Shaping a minibinder for an Oenococcus oeni alcohol dehydrogenase domain protein

The site on this target, an alcohol dehydrogenase catalytic domain-containing protein from Oenococcus oeni, mixes two kinds of chemistry. Its helices display aromatic and aliphatic side chains, while its loops offer prolines, glycines, acidic residues and polar backbone groups. A binder has to cover the greasy surfaces without leaving buried polar atoms short of hydrogen bonds. All structures and binding effects described here are inferred by computation, not observed in experiments.

Target sequence: MKQVQVTAVGENSFVDVDQPQVGRQDVLIKIKANGICGSDTFYTSIGGIPPRQGHTPLGHEAAGIVADIGSDVDDVSIGDHVVINPMAAEDGIIGNGGVQGALSDYVNLINAKANRNFRIIPKNIPW

Starting binder, 64 residues: HTVTVNVKQPSEHPRVREELRKIVARPELREAIVIINMPDQRLRIRVVRRPNGIVDYFLSPLPQ

Modelled complex:
């Protein structure tokens, strides 16, 4: 899959990375819409944030479609439209120090719960 | 713990990353504030270490 990373001071680009593996309690989101924030630009300008200098994943404002769910997940279905809460990520805040950024094809929500890691939105909302 | 970084031009931006590196290298620091003064804006980064060692960043603008 493609992921936007800070790749050098003042540079970001699409990088090919492995698609996330979906654990038993995880929810995989196919990203359909992003917001770009001042933090994405600032992290690029300083060359990334520790510990991921030069490989800092970007993006924290995102919405998408549930592409896969772990076998223990019971509060969301494949095909549901969702908005991601990046602040709740167990692997670090998405796009703000975490191992994932929302400017990517997919985001895996580890140990995900409805109304904590994501909110289900009506399917008739345009992207 | 609060650190202020004055950045007068774009070539000085990496100094912010170096101050963040110093903070992250100190595991006893659970929280730190970095204030960044630039010609056109002021920024604050709140750096928070989780009990498991994961570091979170909260970037926000400050009034001029």
């Amino acid at each position: 899959m493609k992921q936007v990373q800070v790749t050098a001071v003042g540079e970001n680009s699409f990088v090919d990375v492995d698609q996330p593996q979906v654990g038993r309690q995880d929810v995989l989101i196919k990203i359909k819409a992003n917001g770009i924030c001042g933090s994405d630009t600032f992290y690029t300008s300083i060359g990334g944030i520790p510990p991921r200098q030069g490989h800092t994943p970007l993006g924290h404002e995102a919405a998408g479609i549930v592409a896969d769910i772990g076998s223990d997940v019971d509060d969301v279905s494949i095909g549901d439209h969702v908005v991601i809460n990046p602040m709740a990520a167990e692997d670090g805040i998405i796009g703000n120090g975490g191992v994932q950024g929302a400017l990517s094809d997919y985001v895996n929500l580890i140990n995900a719960k409805a109304n904590r890691n994501f909110r289900i939105i009506p399917k008739n909302i345009p992207w | 713990h609060t650190v202020t970084v004055n950045v007068k031009q774009p070539s000085e931006h990496p100094r912010v990353r170096e101050e963040l590196r110093k903070i992250v290298a100190r595991p006893e620091l659970r929280e730190a504030i970095v204030i960044i003064n630039m010609p056109d804006q002021r920024l604050r980064i709140r750096v928070v270490r989780r009990p498991n060692g994961i570091v979170d960043y909260f970037l926000s603008p400050l009034p001029q």

The binder meets the site with its first helix and its second, third and fourth strands. Each design is compared with the baseline, the best sequence up to that point. Mutations are always in the binder.

1. Pro14 to Met, Val16 to Ala, Arg17 to Lys and Arg50 to Tyr together underperform the starting binder by a wide margin in silico. The three original helix residues touch a surface that includes target Val9, Phe42 and Ile46, while Arg50, on the third strand, hydrogen bonds to the backbone of target Ala89 and Glu90. The mutant cannot be placed reliably, so the loss cannot be traced to one mutation.

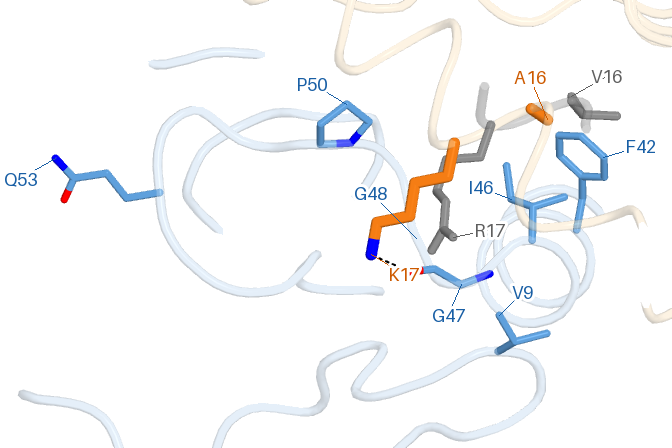
Arg17 to Lys and Val16 to Ala, with old side chains in gray, new ones in orange, and target residues including Phe42, Ile46 and Gln53 in blue. Throughout, dashed lines are the polar contacts of just the one model drawn; some don't hold up in repeat predictions, and the text doesn't count them.

2. Val55 to Leu, on the fourth strand, outperforms the baseline in silico. Valine makes no lasting contact, whereas leucine grazes target Pro50, Pro51, Asn96 and Gly97. Its extra carbon probably lets it begin to cover these loops, where proline rings offer nonpolar surface. This design becomes the baseline.

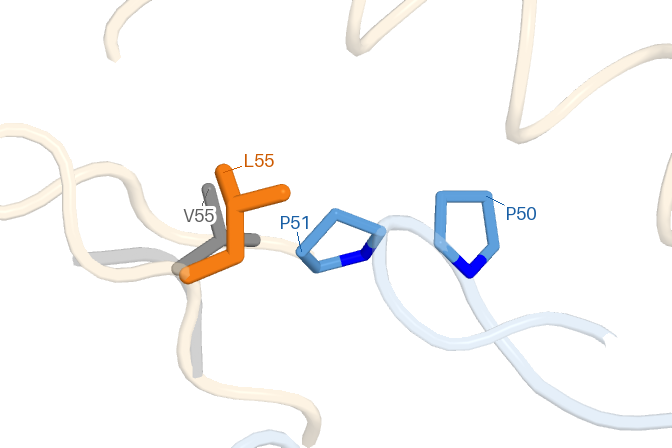
Val55 to Leu beside target Pro50 and Pro51.

3. Ile54 to Leu performs about as well as the baseline in silico. Either isomer rests against target Asp91, suggesting that the branch point matters little here. Binder Ile45 also settles onto target Phe42, without evident benefit. Ile54 stays.

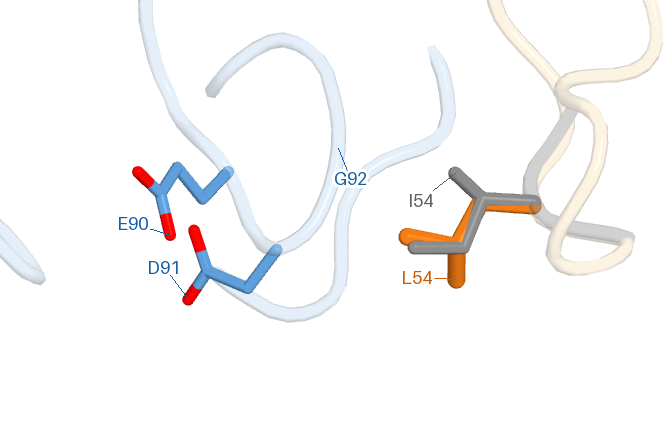
Ile54 to Leu near target Glu90, Asp91 and Gly92.

4. With Val48 to Ile, on the third strand, the design underperforms in silico. Neither side chain keeps in touch with the target. Elsewhere, binder Arg17 shifts its packing from target Gln53 to Gly48, and binder Arg21 reaches target Pro50, but these changes do not clearly explain the loss.

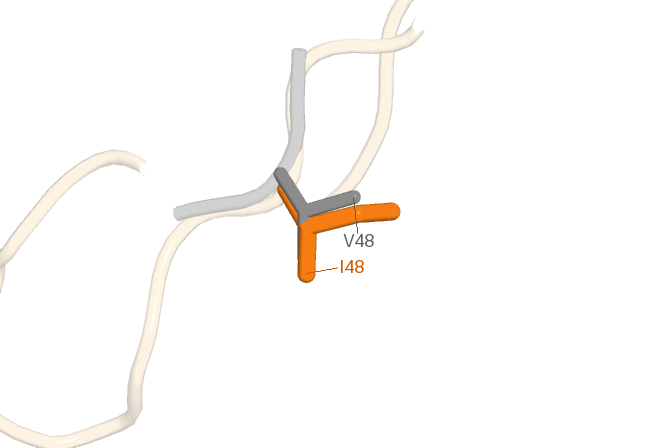
Val48 to Ile, with no target residue near enough to be drawn.

5. The combination of His13 to Lys, Pro14 to Val, Ile45 to Leu and Val48 to Ile outperforms the baseline in silico. His13 hydrogen bonds to target Ser45 and lies against it and Ile46, whereas lysine only brushes them. Val14 keeps proline's contact with target Val9, position 45 moves its light touch from target Phe42 to Tyr43, and Ile48 stays out of the interface. Binder Leu55 now sits firmly on target Pro50, which may contribute, but no single mutation can take the credit. All four are carried forward.

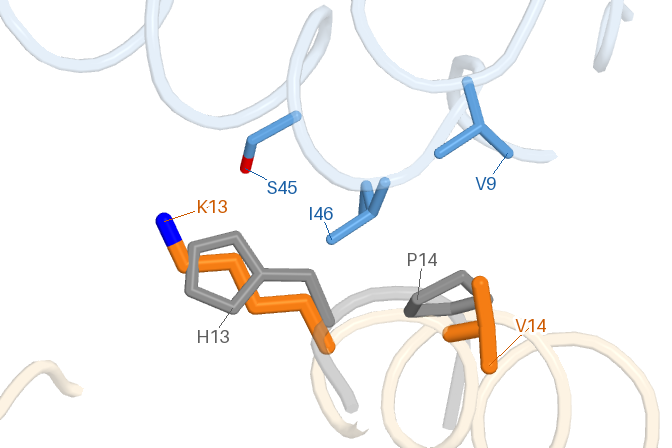
His13 to Lys and Pro14 to Val near target Val9, Ser45 and Ile46.

6. Tyr57 to Val, on the fourth strand, greatly underperforms the new baseline in silico. Tyrosine nestles among target Ile49, Pro50, Asn96 and Gly97 and hydrogen bonds to the Pro50 backbone. Valine touches target Tyr43, Ile49 and Asn96 and keeps the main-chain hydrogen bond with Asn96, but loses Pro50 and Gly97. It is probably too short to bridge these loops, and it has no hydroxyl.

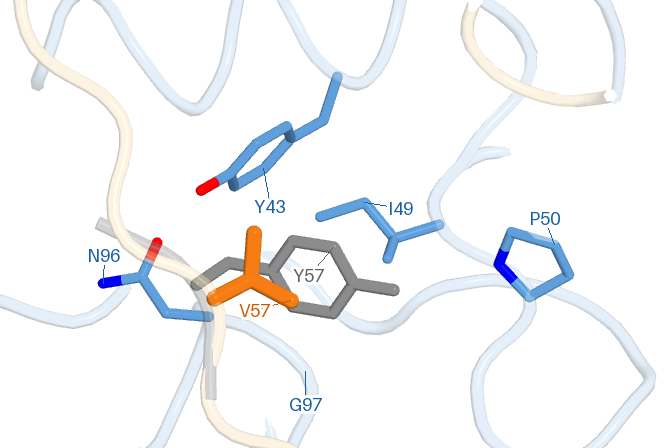
Tyr57 to Val among target Tyr43, Ile49, Pro50, Asn96 and Gly97.

7. Tyr57 to Ile also underperforms heavily in silico. Isoleucine preserves packing with target Ile49 and Pro50 and the main-chain bond to Asn96, yet gives up the hydrogen bond to Pro50 and the packing with Asn96 and Gly97. Taken with valine, this suggests that hydrophobicity alone cannot replace tyrosine's ring and hydroxyl.

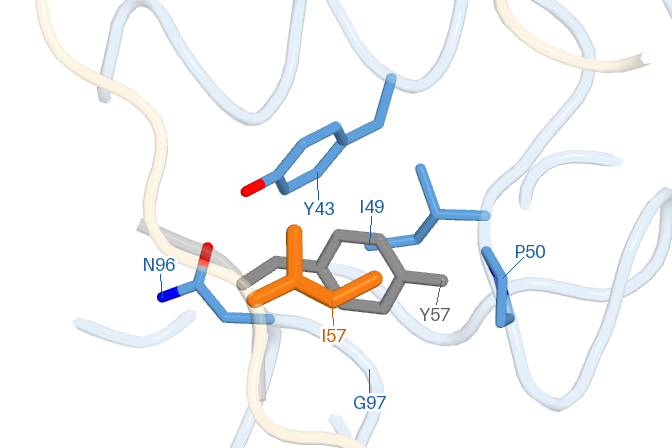
Tyr57 to Ile with target Ile49, Pro50, Asn96 and Gly97.

8. Val24 to Phe, in the first helix, leaves the design roughly level with the baseline in silico. Valine already leans on target Pro50, and the ring extends that contact to Pro51. Covering more surface brings no predicted advantage here, so Val24 is kept.

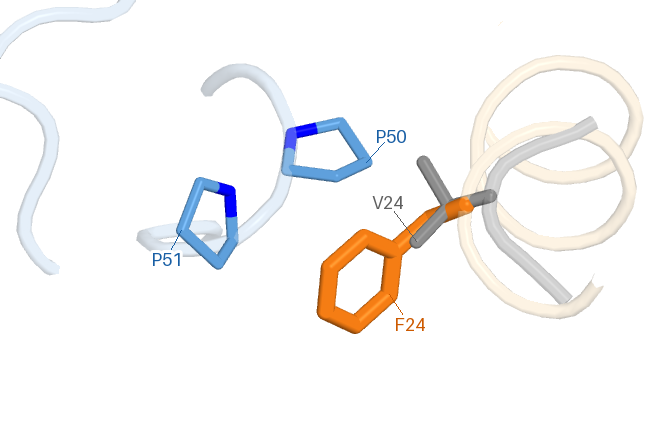
Val24 to Phe next to target Pro50 and Pro51.

9. Changing Leu43 to Phe makes the design underperform in silico. Leucine reaches from the third strand to target Phe42, while phenylalanine finds no stable contact. Two aromatic rings can pair well, but only with suitable geometry, which this position apparently does not provide.

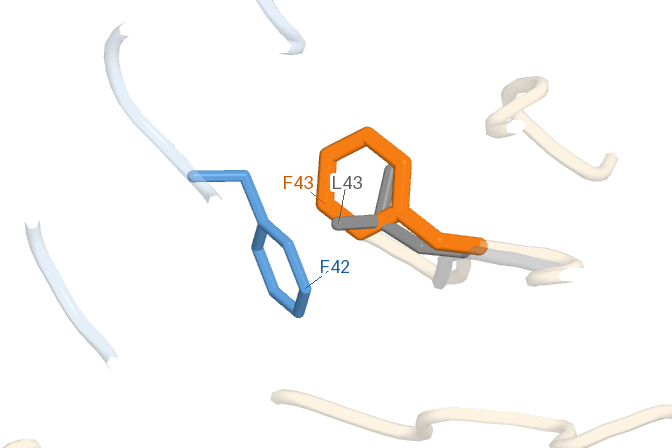
Leu43 to Phe and target Phe42.

10. Leu45 to His underperforms sharply in silico. Leucine only skims target Tyr43, whereas histidine presses against it and forms a hydrogen bond. Meanwhile, binder Val16 loses target Ile46, and binder Leu55 and Tyr57 lose their packing with target Pro50. The new polar contact seems to come at the expense of nonpolar packing across the interface.

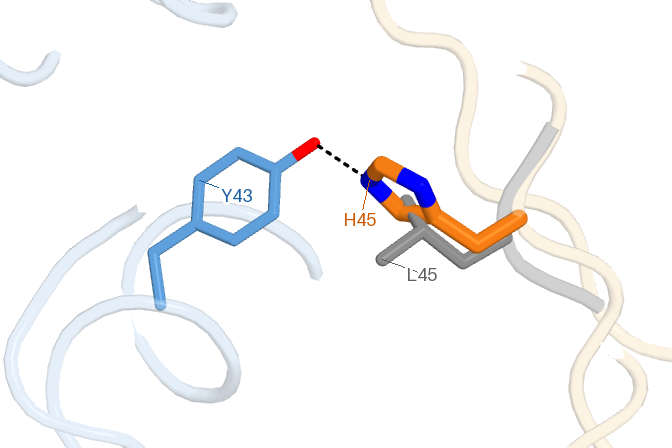
Leu45 to His beside target Tyr43.

11. On its own, Arg50 to Tyr greatly underperforms the baseline in silico. Arginine's long, positively charged side chain suits the backbone carbonyls of target Ala89 and Glu90, in an acidic loop. Tyrosine forfeits those hydrogen bonds and merely grazes target Met87. Binder Ile54 slips from target Asp91 to Ile93, and binder Leu55 and Tyr57 lose packing with target Pro50. New hydrogen bonds to target Asn96 apparently do not compensate.

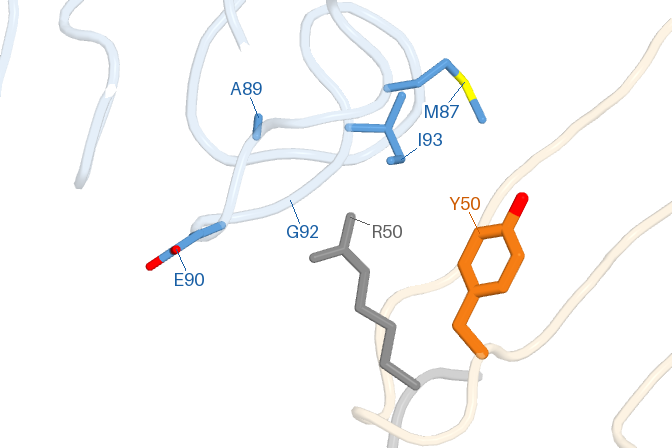
Arg50 to Tyr near target Met87, Ala89 and Glu90.

12. A design carrying Ile54 to Ser, Leu55 to Tyr, Asp56 to Arg and Leu59 to Val underperforms severely in silico. In the baseline, these fourth-strand residues cover target Asp91, Pro50, Ile93, Ser39 and Phe42. Size, polarity and charge change at once, and no dependable binding arrangement emerges to show which matters most.

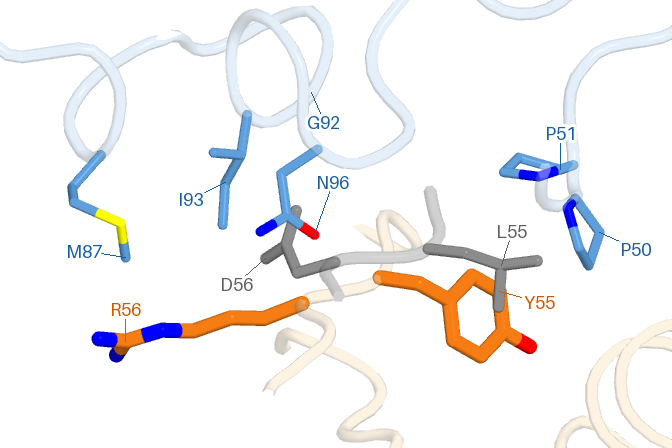
Asp56 to Arg and Leu55 to Tyr with target Pro50, Pro51, Ile93 and Asn96.

13. Val14 to Ile, Leu20 to Phe, Leu43 to Phe and Arg50 to His jointly underperform by a large margin in silico. The original residues engage target Val9, Pro50, Phe42 and the Ala89 and Glu90 backbone, and the mutant's placement is uncertain. Designs 9 and 11 make positions 43 and 50 plausible suspects, without clearing the others.

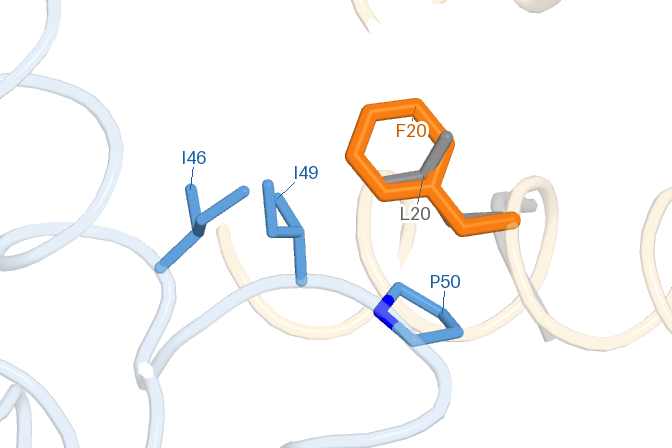
Leu20 to Phe near target Ile46, Ile49 and Pro50.

14. With Val14 to Phe, Arg17 to Ala, Phe58 to Val and Leu59 to Val, the binder underperforms in silico. Position 14 loses target Val9, and alanine cannot make arginine's hydrogen bond to the target Gly47 backbone. Val58 scarcely reaches target Met87 and Ile93, which phenylalanine covers, and Val59 keeps target Ser39 but trades Phe42 for Tyr43. Thinner packing is a likely cause, though the contributions cannot be separated.

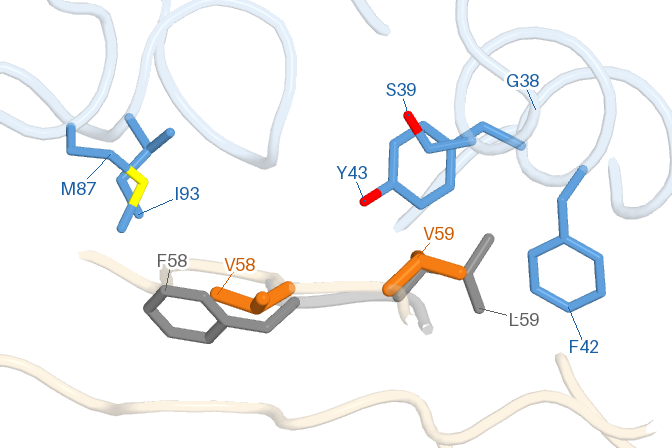
Leu59 to Val and Phe58 to Val with target Ser39, Phe42, Tyr43, Met87 and Ile93.

15. Arg17 to Glu roughly matches the baseline in silico. Glutamate gives up the bond to target Gly47, but hydrogen bonds to target Gln53 and lies against it and Ile46. Binder Leu55 also loses its packing with target Pro50. One long polar side chain can apparently stand in for another here despite the reversed charge. Arg17 remains.

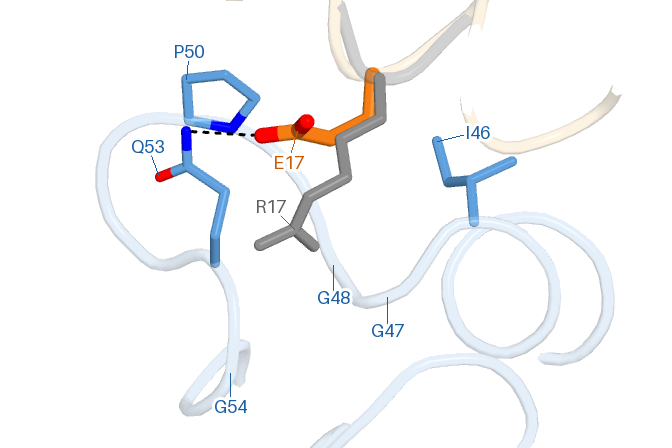
Arg17 to Glu near target Ile46, Gly47 and Gln53.

16. Combining Val24 to Leu, Leu55 to Tyr, Asp56 to Tyr and Leu59 to Phe yields a design that strongly underperforms in silico. The old side chains meet target Pro50, Ile93, Ser39 and Phe42. Every replacement is larger, so crowding is possible, but the modelled complex is too uncertain to confirm it.

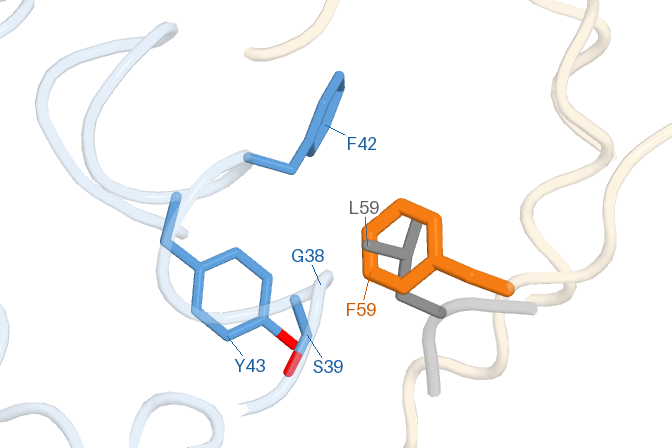
Leu59 to Phe beside target Gly38, Ser39, Phe42 and Tyr43.

17. Leu20 to Ile, Leu45 to Ile, Asp56 to Gly and Phe58 to Leu together underperform heavily in silico. Ile20 retains target Pro50, and Ile45 turns from target Tyr43 to Phe42. Glycine keeps only a trace of aspartate's contact with target Ile93, while Leu58 holds target Met87 but lets go of Ile93. Binder Val16 and Val24 also lose packing, and binder Arg50 moves a hydrogen bond from target Glu90 to Met87. Uncovering Ile93 and loosening the strand with glycine may both contribute.

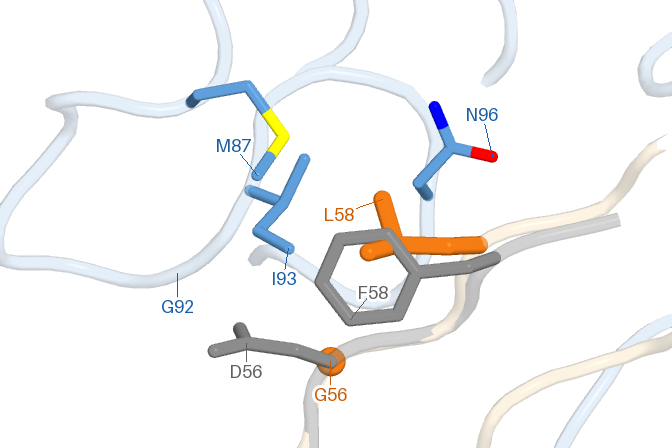
Phe58 to Leu and Asp56 to Gly near target Met87, Ile93 and Asn96.

18. The set of Lys13 to Asp, Leu20 to Gly, Val24 to Ala and Leu43 to Phe underperforms severely in silico, and no trustworthy placement is found. Lys13 lightly touches target Ser45 and Ile46 in the baseline, while binder Leu20 and Val24 cover target Pro50. Shrinking that pair plausibly removes the cover, glycine tends to destabilize helices, and Leu43 to Phe is already unfavorable alone.

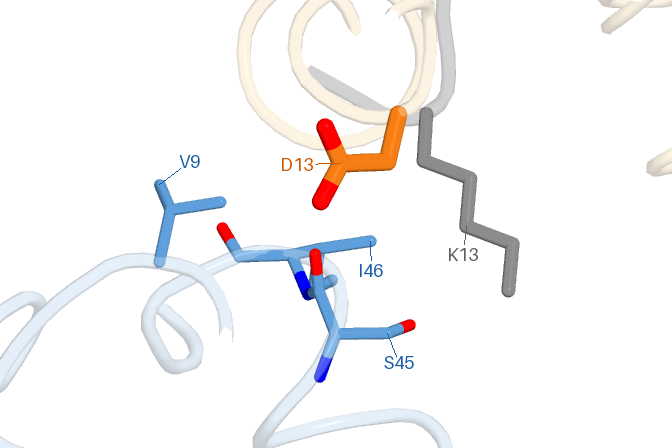
Lys13 to Asp, laid onto the earlier design's pose, with target Val9, Ser45 and Ile46.

19. Val14 to Met performs on a par with the baseline in silico. Both side chains rest on target Val9, so methionine's extra length seems to add little at this small nonpolar contact. Val14 is retained.

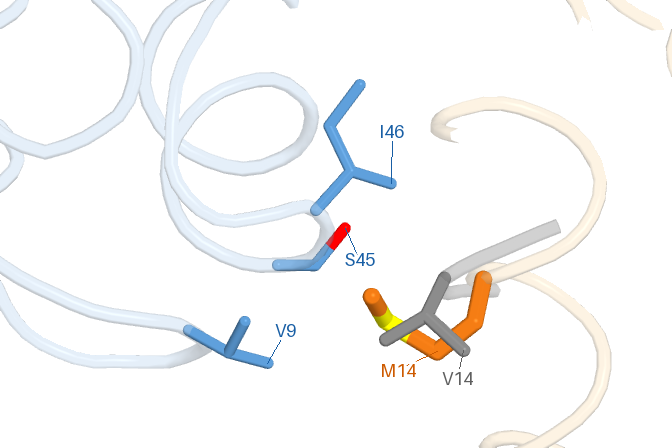
Val14 to Met near target Val9, Ser45 and Ile46.

The best overall is design 5, which far outperforms the starting binder in silico and has a confidently predicted interface. It carries His13 to Lys, Pro14 to Val, Ile45 to Leu, Val48 to Ile and Val55 to Leu.

Final binder: HTVTVNVKQPSEKVRVREELRKIVARPELREAIVIINMPDQRLRLRVIRRPNGILDYFLSPLPQ

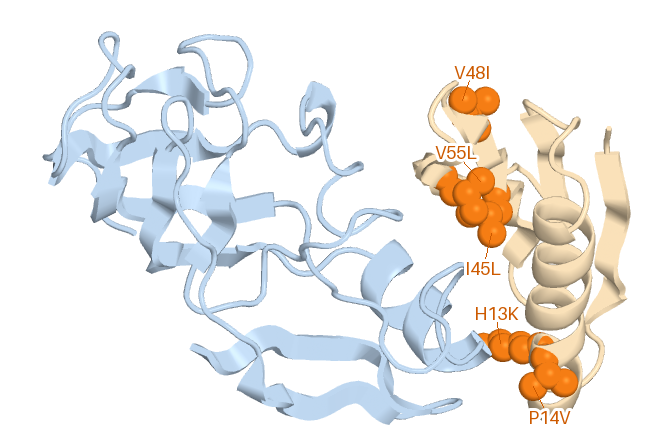
The whole final complex, with the target in pale blue, the binder in pale orange and the side chains that differ from the start as orange spheres.

The predictions favor a binder that combines hydrogen bonds to the target's loop backbones with well-fitted nonpolar packing. The clearest preferences are for tyrosine at binder position 57, spanning the loops around target Pro50 and Asn96, and arginine at 50, reaching the backbone of target Ala89 and Glu90. Leucine is favored over valine at 55, beside target Pro50, and over phenylalanine at 43, against target Phe42.

Around these, the modelled interface uses binder Val16, Ile36 and Leu59 to cover target Phe42, binder Leu20 and Val24 to cover target Pro50, and binder Asp56 and Phe58 to cover target Ile93. Their importance is less certain, since it is inferred from contacts and combined mutations. There is some latitude for valine or methionine at 14, arginine or glutamate at 17, valine or phenylalanine at 24, and isoleucine or leucine at 54.

The predictions argue against small branched side chains at 57, tyrosine at 50, histidine at 45 and wholesale resizing of the fourth strand's side chains. They also favor judging any new hydrogen bond by what happens to the packing across the rest of the interface.